# Side-chain recognition at the pocket and strand edge of a SnoaL-like domain

A pocket that mixes aromatic walls with polar groups poses a double problem: a partner must fit its shape and replace the hydrogen bonds of the water it expels. The target here, a SnoaL-like domain-containing protein, presented such a pocket beside an exposed strand edge and a loop. A 65-residue minibinder placed its C-terminal tail in the pocket, a helix at the entrance and a strand along the edge.

Target sequence: MDESHCRHLIEHYLQAYNRFDIDAMLAVLAHNVRFENHSGNQLTMVTEGIDAFGELARQSAPLFREREQRLLELTFKDDVALASIGWRGVFAQDIPDGPSAGTELALQGHSEFAFEDGRIVRIVDRS

Starting binder: MRRKVRAEIEDARDPETGKPVLVVTLYDENGNQIGRLVAPKPEKSRKVAEFYERFFRWITNLAFR

Folding the sequences together gives this model.
């Protein structure tokens, strides 16, 4: 799959994410998609398959009344897309002992995307 | 070797309301800033940095998805 198609899939996912359209997010994922999160080089979250990914996405979306992933840079190596992401979100509700509803959070992260059969098959987030 | 996210907490005041706020900045082990928020100052929290370090590790598991 060429880089233009890979970029399109990633941009489709991010645009769907930004409009809270979970079904559109899932539409570009392989049925057997694997997601990993790494924080401080430690694996902290794994989902296997599109159903588990969708469950995570449905847990995430209600936390925020606004959210946005901005693609800052996208490069390709060995058929893997490496994205630098600027993330922002505004909490929909109070977090006990933490930020209140309406608080803006800004995050910086990196996402690796792998592809199979015209779909995203693996996502690895690192922060 | 284990790498950890580190939070720094700075007391400040909201310039529009005058109310106390916390400026929370999150760093990776190399000192790069990877997160930031400004939150109302809680009156009862004693270990604010440790709370926000756990909070940021939790939220990054799902925020991007």
């Amino acid at each position: 799959m060429d880089e233009s198609h890979c970029r399109h899939l990633i941009e489709h996912y991010l645009q769907a994410y930004n409009r809270f359209d979970i079904d559109a997010m899932l539409a570009v994922l392989a049925h057997n998609v694997r997601f990993e999160n790494h924080s401080g080089n430690q694996l902290t979250m794994v989902t296997e398959g599109i159903d588990a990914f969708g469950e995570l996405a449905r847990q995430s979306a209600p936390l925020f009344r606004e959210r946005e992933q901005r693609l800052l840079e996208l490069t390709f190596k060995d058929d893997v897309a490496l994205a630098s992401i600027g993330w922002r979100g505004v909490f929909a509700q109070d977090i006990p002992d933490g930020p209140s509803a309406g608080t803006e959070l800004a995050l910086q992260g990196h996402s690796e995307f792998a592809f199979e059969d015209g779909r995203i098959v693996r996502i690895v987030d690192r922060s | 070797m284990r790498r950890k996210v580190r939070a720094e907490i700075e007391d400040a005041r909201d310039p529009e309301t005058g109310k106390p706020v916390l400026v929370v900045t999150l760093y990776d082990e190399n000192g790069n800033q990877i997160g930031r928020l400004v939150a109302p100052k809680p009156e009862k929290s004693r270990k604010v940095a440790e709370f926000y370090e756990r909070f940021f590790r939790w939220i990054t598991n799902l925020a991007f998805r």

All structures and changes in binding were computed, and none was measured. Each round compared a binder variant with the reference, the best design up to that point. Mutations were carried forward only when the variant became the new reference.

## Round 1: A to W at position 63

Predicted binding with A to W at position 63 worsened greatly. Binder A63 had rested against target W87, with its backbone hydrogen-bonded to target Y17 and W87. The variant could not be placed reliably, so its contacts were unknown, but an indole was probably too large for a space that suited a methyl group.

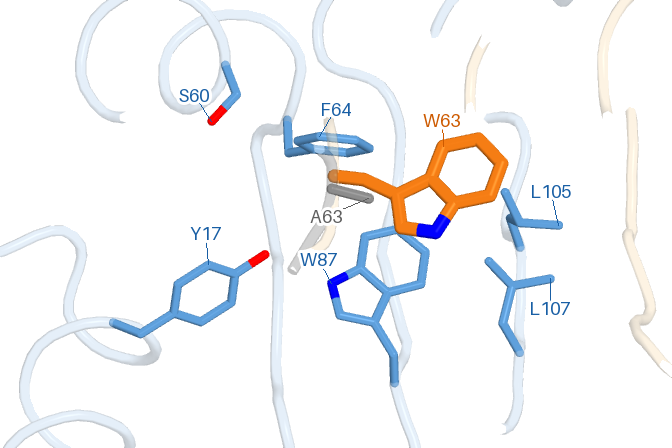
A to W at position 63, with the old side chain gray, the new one orange and target residues, including Y17 and W87, blue. Each close-up shows one of several predicted models, with close polar atoms joined by dashes; the text goes by what most predictions agree on, which may be fewer bonds.

## Round 2: N to T at position 61

When N to T at position 61 was tried, modelled binding held steady. The binder's asparagine had hydrogen-bonded to target N37 and T44 and lain against M45, whereas threonine only grazed that region. The contacts did not explain why this cost so little.

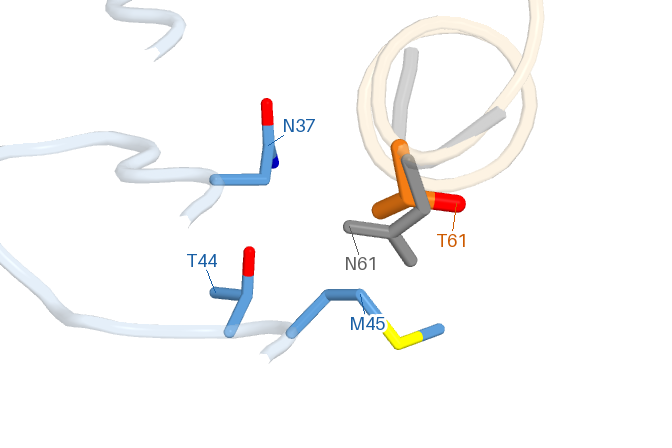
N to T at position 61, beside target N37, T44 and M45.

## Round 3: L to V at position 62

It would seem that L to V at position 62 left predicted affinity where it was. Valine gave up packing against target S60 and L63 but still met target L56 and kept the hydrogen bond from its backbone to S60. The longer reach of leucine appeared dispensable.

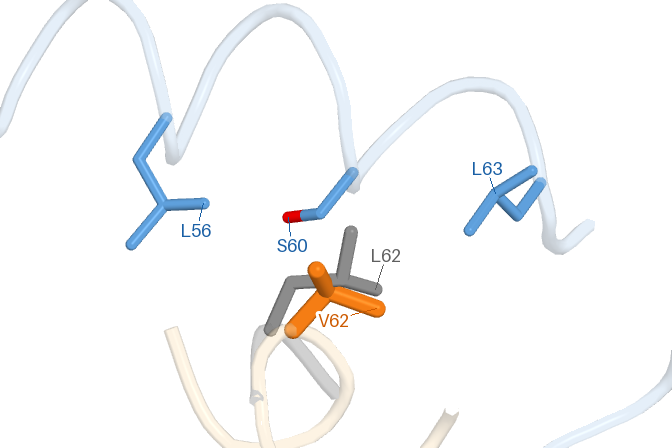
L to V at position 62, beside target L56, S60 and L63.

## Round 4: L to I at position 37 and P to H at position 40

Computed binding held with L to I at position 37 and P to H at position 40. Isoleucine covered target L105 as leucine had, and histidine, like proline, only skimmed the surface. Binder V38 gained a backbone hydrogen bond with target E104 while the binder's helix lost some packing, changes that may have offset each other.

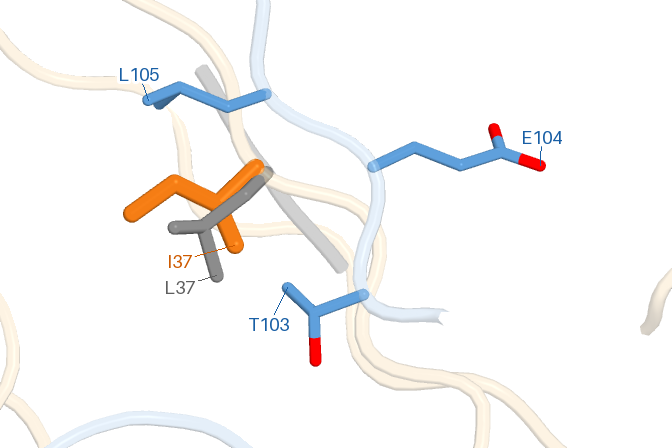
L to I at position 37, beside target T103, E104 and L105.

## Round 5: R to I at position 65

With R to I at position 65, binding stayed level in the model. Arginine had formed a salt bridge with target D125 and hydrogen bonds with Y13 and S111. Isoleucine lost these, stayed against target F35 and F53, and reached L56 and A57. Nonpolar contact may have compensated, since burying a charge is costly even when it finds partners.

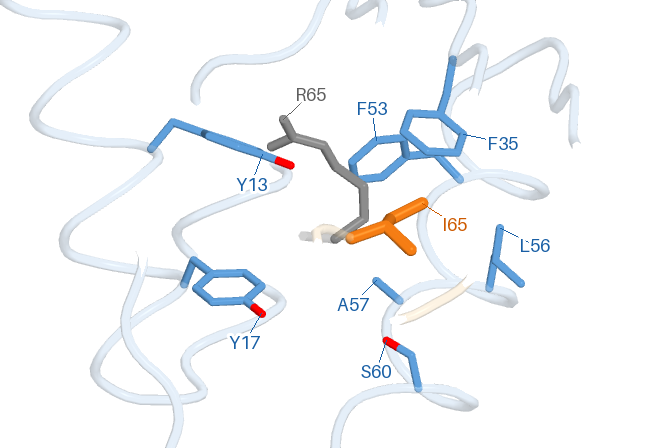
R to I at position 65, among target Y13, F35, F53, L56 and A57.

## Round 6: F to T at position 51

The mutation F to T at position 51 left predicted affinity much higher, and this variant became the reference. The phenyl ring had lain on target D97 and G98, while threonine touched D97 alone. A small polar side chain plausibly suited this acidic stretch of loop better.

Other shifts may also have mattered. Binder R3 gained hydrogen bonds to target S39 and the S127 backbone, while binder I34 lost its backbone pairing with target Q108, and binder Y52 and F55 lost some packing.

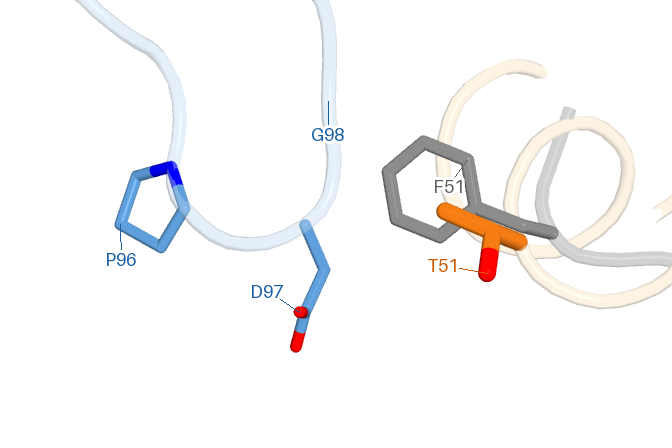
F to T at position 51, beside target P96, D97 and G98.

## Round 7: K to H at position 47

Predicted binding with K to H at position 47 worsened sharply. Lysine had brushed target D97 and G98, but histidine made no lasting contact, and binder R3 let go of target S39 and G40. Losing a positive charge near the aspartate may have hurt in this setting, although such light contact hardly explained the size of the drop.

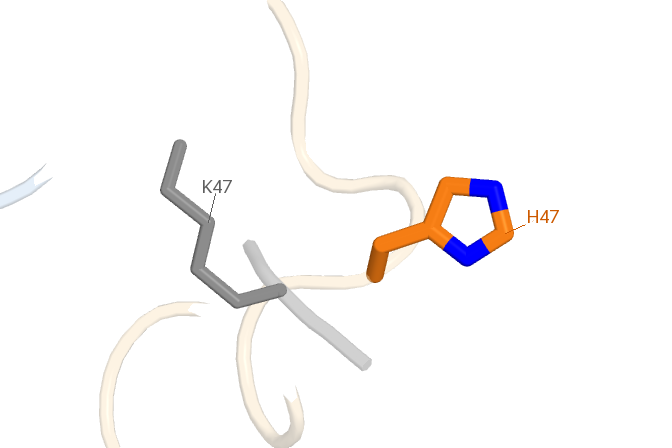
K to H at position 47, with the old binder laid onto the new pose and no target residue near enough to draw.

## Round 8: R to E at position 36

When R to E at position 36 was tried, modelled binding held steady. Both residues paired with target A106 through main-chain atoms, which probably explained why even a reversal of charge was tolerated.

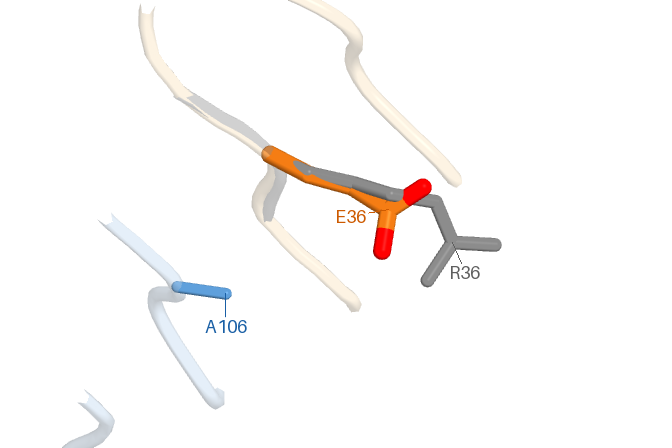
R to E at position 36, beside target A106.

## Round 9: L to V at position 62

On the reference carrying T51, L to V at position 62 seemed to leave expected affinity unchanged. Valine lost the packing of leucine against target Q59 and S60, but retained contact with target L56 and the bond from its backbone to S60.

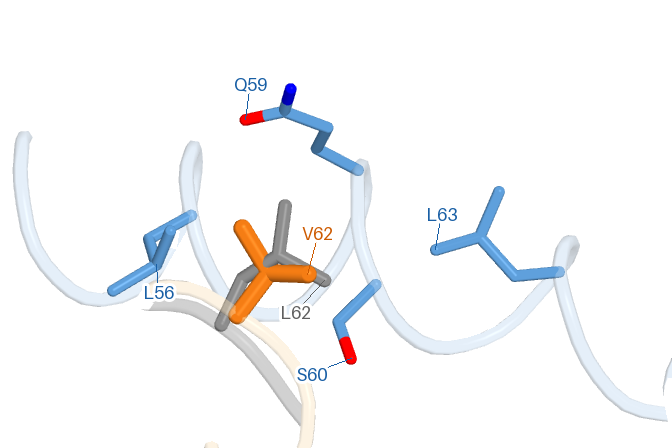
L to V at position 62, beside target L56, Q59, S60 and L63.

## Round 10: N to S at position 61

Computed binding with N to S at position 61 worsened. Serine still touched target M45 but lacked the amide's hydrogen bonds to target N37 and T44. It may have been too short to bridge the gap, though the tolerance of threonine in round 2 suggested that these bonds were not the whole explanation.

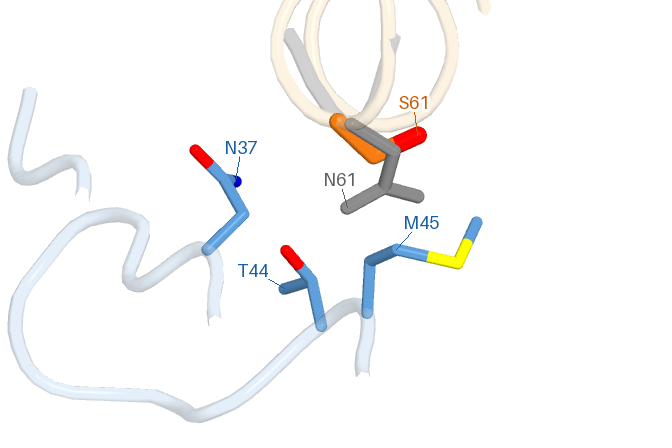
N to S at position 61, beside target N37, T44 and M45.

## Round 11: L to S at position 62

With L to S at position 62, binding stayed about the same in the model. Even serine preserved contact with target L56 and the bond from the binder's backbone to target S60, although binder N61 lost its hydrogen bond to target N37. Hydrophobic bulk at position 62 apparently contributed little.

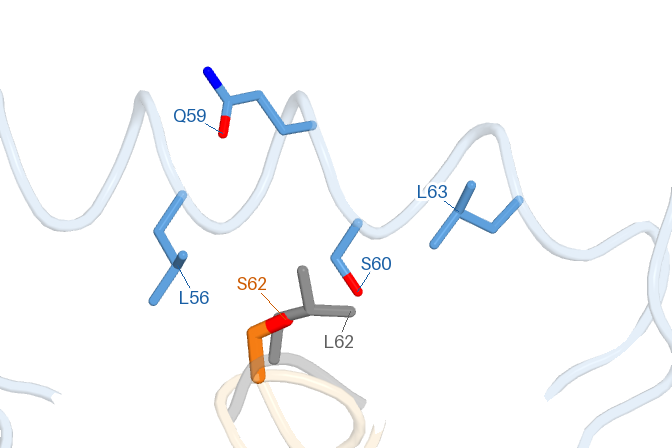
L to S at position 62, beside target L56, Q59, S60 and L63.

## Round 12: K to D at position 41

It would seem that K to D at position 41 left predicted affinity higher, and it joined T51 in the reference. Lysine had only grazed target S100, and aspartate had no persistent partner on the target, so contacts did not explain the gain. An effect on the conformation or charge of the binder's own loop was possible.

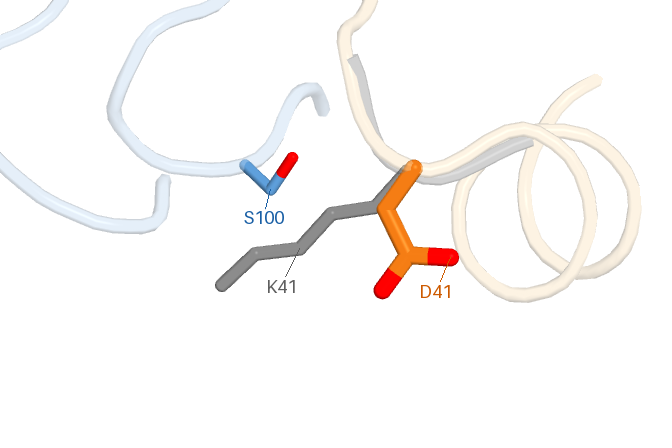
K to D at position 41, near target S100.

## Round 13: A to D at position 39

Predicted binding with A to D at position 39 held. Alanine had rested on target T103, whereas aspartate hydrogen-bonded to both T103 and S100. Meanwhile binder K44 left target S100, and hydrogen bonds were lost from binder T51 to the target D97 backbone and from the binder T60 backbone to target N37. These losses, with the cost of desolvating a carboxylate, may have cancelled the new bonds.

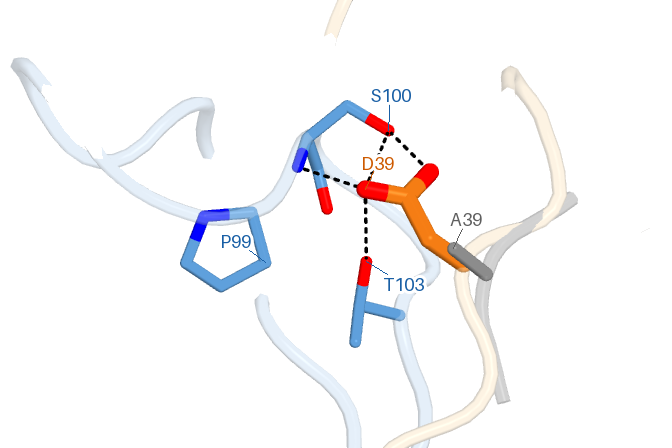
A to D at position 39, beside target P99, S100 and T103.

## Round 14: N to S at position 61

When N to S at position 61 was tried on the reference carrying D41, modelled binding dropped. The hydrogen bonds to target N37 and T44 again disappeared, leaving only contact with M45. Binder T60 settled against target L107, as it also had in round 10, apparently without making up the loss.

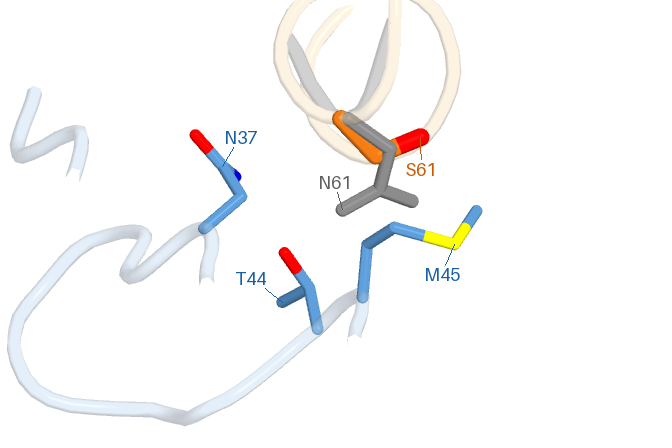
N to S at position 61, beside target N37, T44 and M45.

## Round 15: I to E at position 59

The mutation I to E at position 59 left computed affinity lower. Isoleucine had nestled against target F91 and L105, while glutamate found no stable contact, and binder F55 and W58 each lost some of their former partners. This nonpolar patch probably offered a carboxylate nothing in exchange for its water.

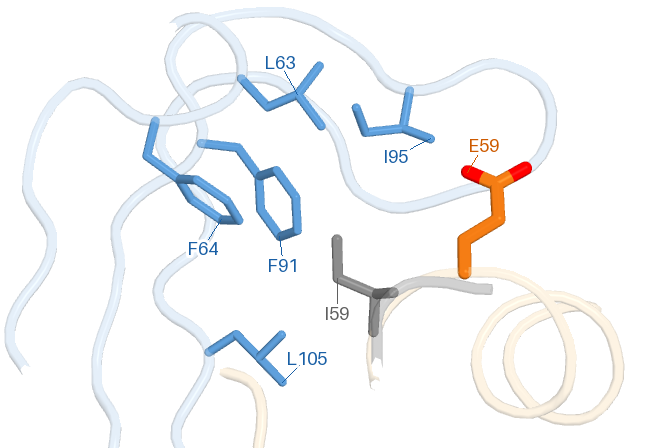
I to E at position 59, among target L63, F64, F91, I95 and L105.

## Round 16: L to F at position 26 and K to H at position 47

Predicted binding with L to F at position 26 and K to H at position 47 improved, and both entered the reference. Neither old residue had been in steady contact with the target. Phenylalanine now just reached target L105, while histidine lay against target D97 and hydrogen-bonded to the G98 backbone. Binder S45 also bonded to target S100, and binder I34 paired again with target Q108.

The same histidine had fared badly in round 7, before binder D41 and F26 were present. Its effect therefore seemed to depend on its surroundings, and neither mutation in this pair could be credited alone.

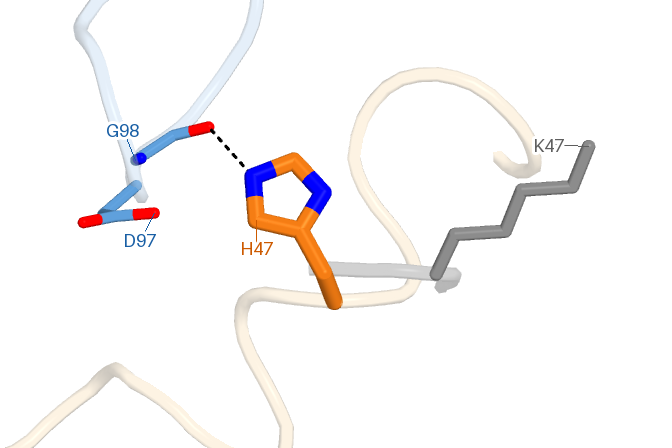
K to H at position 47, beside target D97 and G98.

## Round 17: L to V at position 62

With L to V at position 62 on this reference, binding held steady in the model. Valine lost packing against target S60 but kept the hydrogen bond to it and the contact with target L56. Among shifts elsewhere, binder R54 gained a salt bridge with target D97, and binder I34 lost its pairing with target Q108.

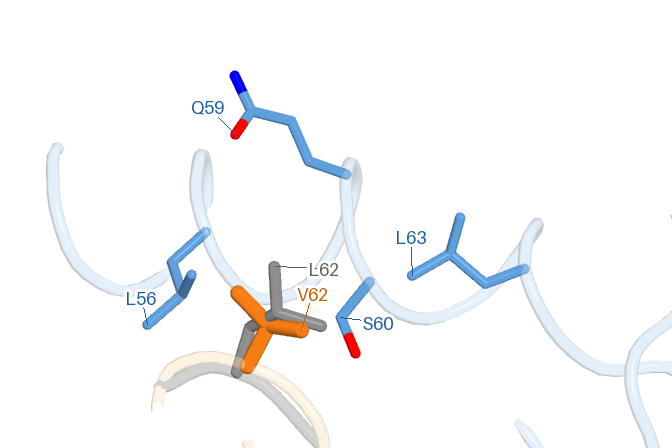
L to V at position 62, beside target L56, Q59, S60 and L63.

## Round 18: N to S at position 61

Here N to S at position 61 seemed to leave predicted affinity where it was. Serine again lacked the amide's hydrogen bonds but lay against target N37, while binder T60 met target L107 and S127. That packing, or the added bonds to the target's loop, may have cushioned the loss.

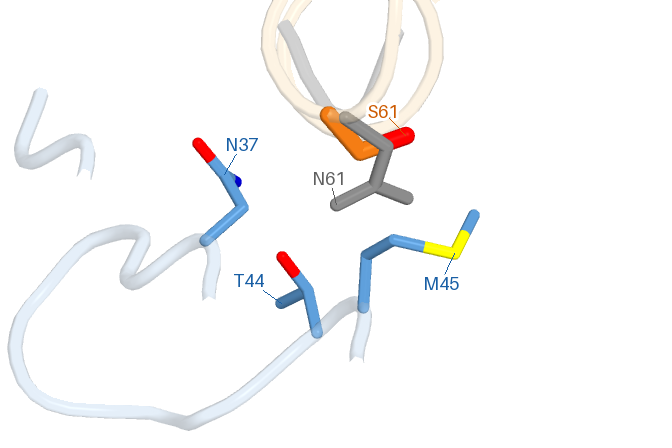
N to S at position 61, beside target N37, T44 and M45.

## Round 19: L to F at position 62

Computed binding with L to F at position 62 held. Phenylalanine kept the contacts of leucine with target L56 and S60 and added L63. Extra bulk brought no evident benefit, consistent with a position largely indifferent to side-chain size.

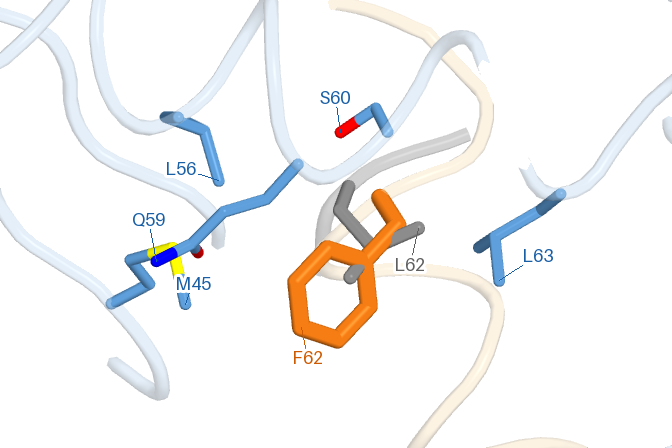
L to F at position 62, among target M45, L56, S60 and L63.

## The resulting design

The best design was the reference from round 16, predicted to bind far better than the start. It carried L to F at position 26, K to D at position 41, K to H at position 47 and F to T at position 51.

Final binder: MRRKVRAEIEDARDPETGKPVLVVTFYDENGNQIGRLVAPDPEKSRHVAETYERFFRWITNLAFR

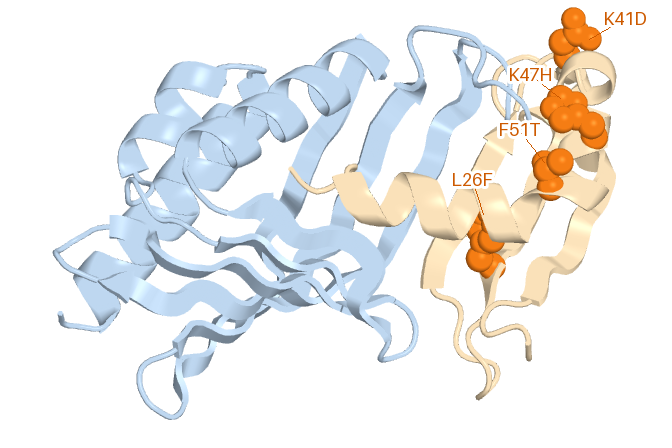
The final complex, with the target pale blue, the binder pale orange and side chains that differ from the start as orange spheres.

## What the target asked of a binder

In the pocket, the predictions favored alanine over a bulky ring at binder position 63, against target W87. Binder F64, never varied, lay among target I85, W87 and L107, and position 65 accepted either arginine's polar network or isoleucine's nonpolar packing. At the entrance, they favored a hydrophobic residue at position 59, alongside binder F55, F56 and W58. Asparagine was the most dependable choice at position 61, whereas position 62 tolerated side chains from serine to phenylalanine.

Along the strand edge, binder positions 34, 36 and 38 paired through their backbones, and position 37 took either leucine or isoleucine. Toward the target loop from D97 to S100, the predictions favored small, polar threonine at position 51, aspartate at position 41 just outside the interface, and histidine at position 47 only in the design that also carried F26 and D41. They argued against tryptophan at 63, a carboxylate at 59, histidine at 47 without those companions and, in most settings, serine at 61.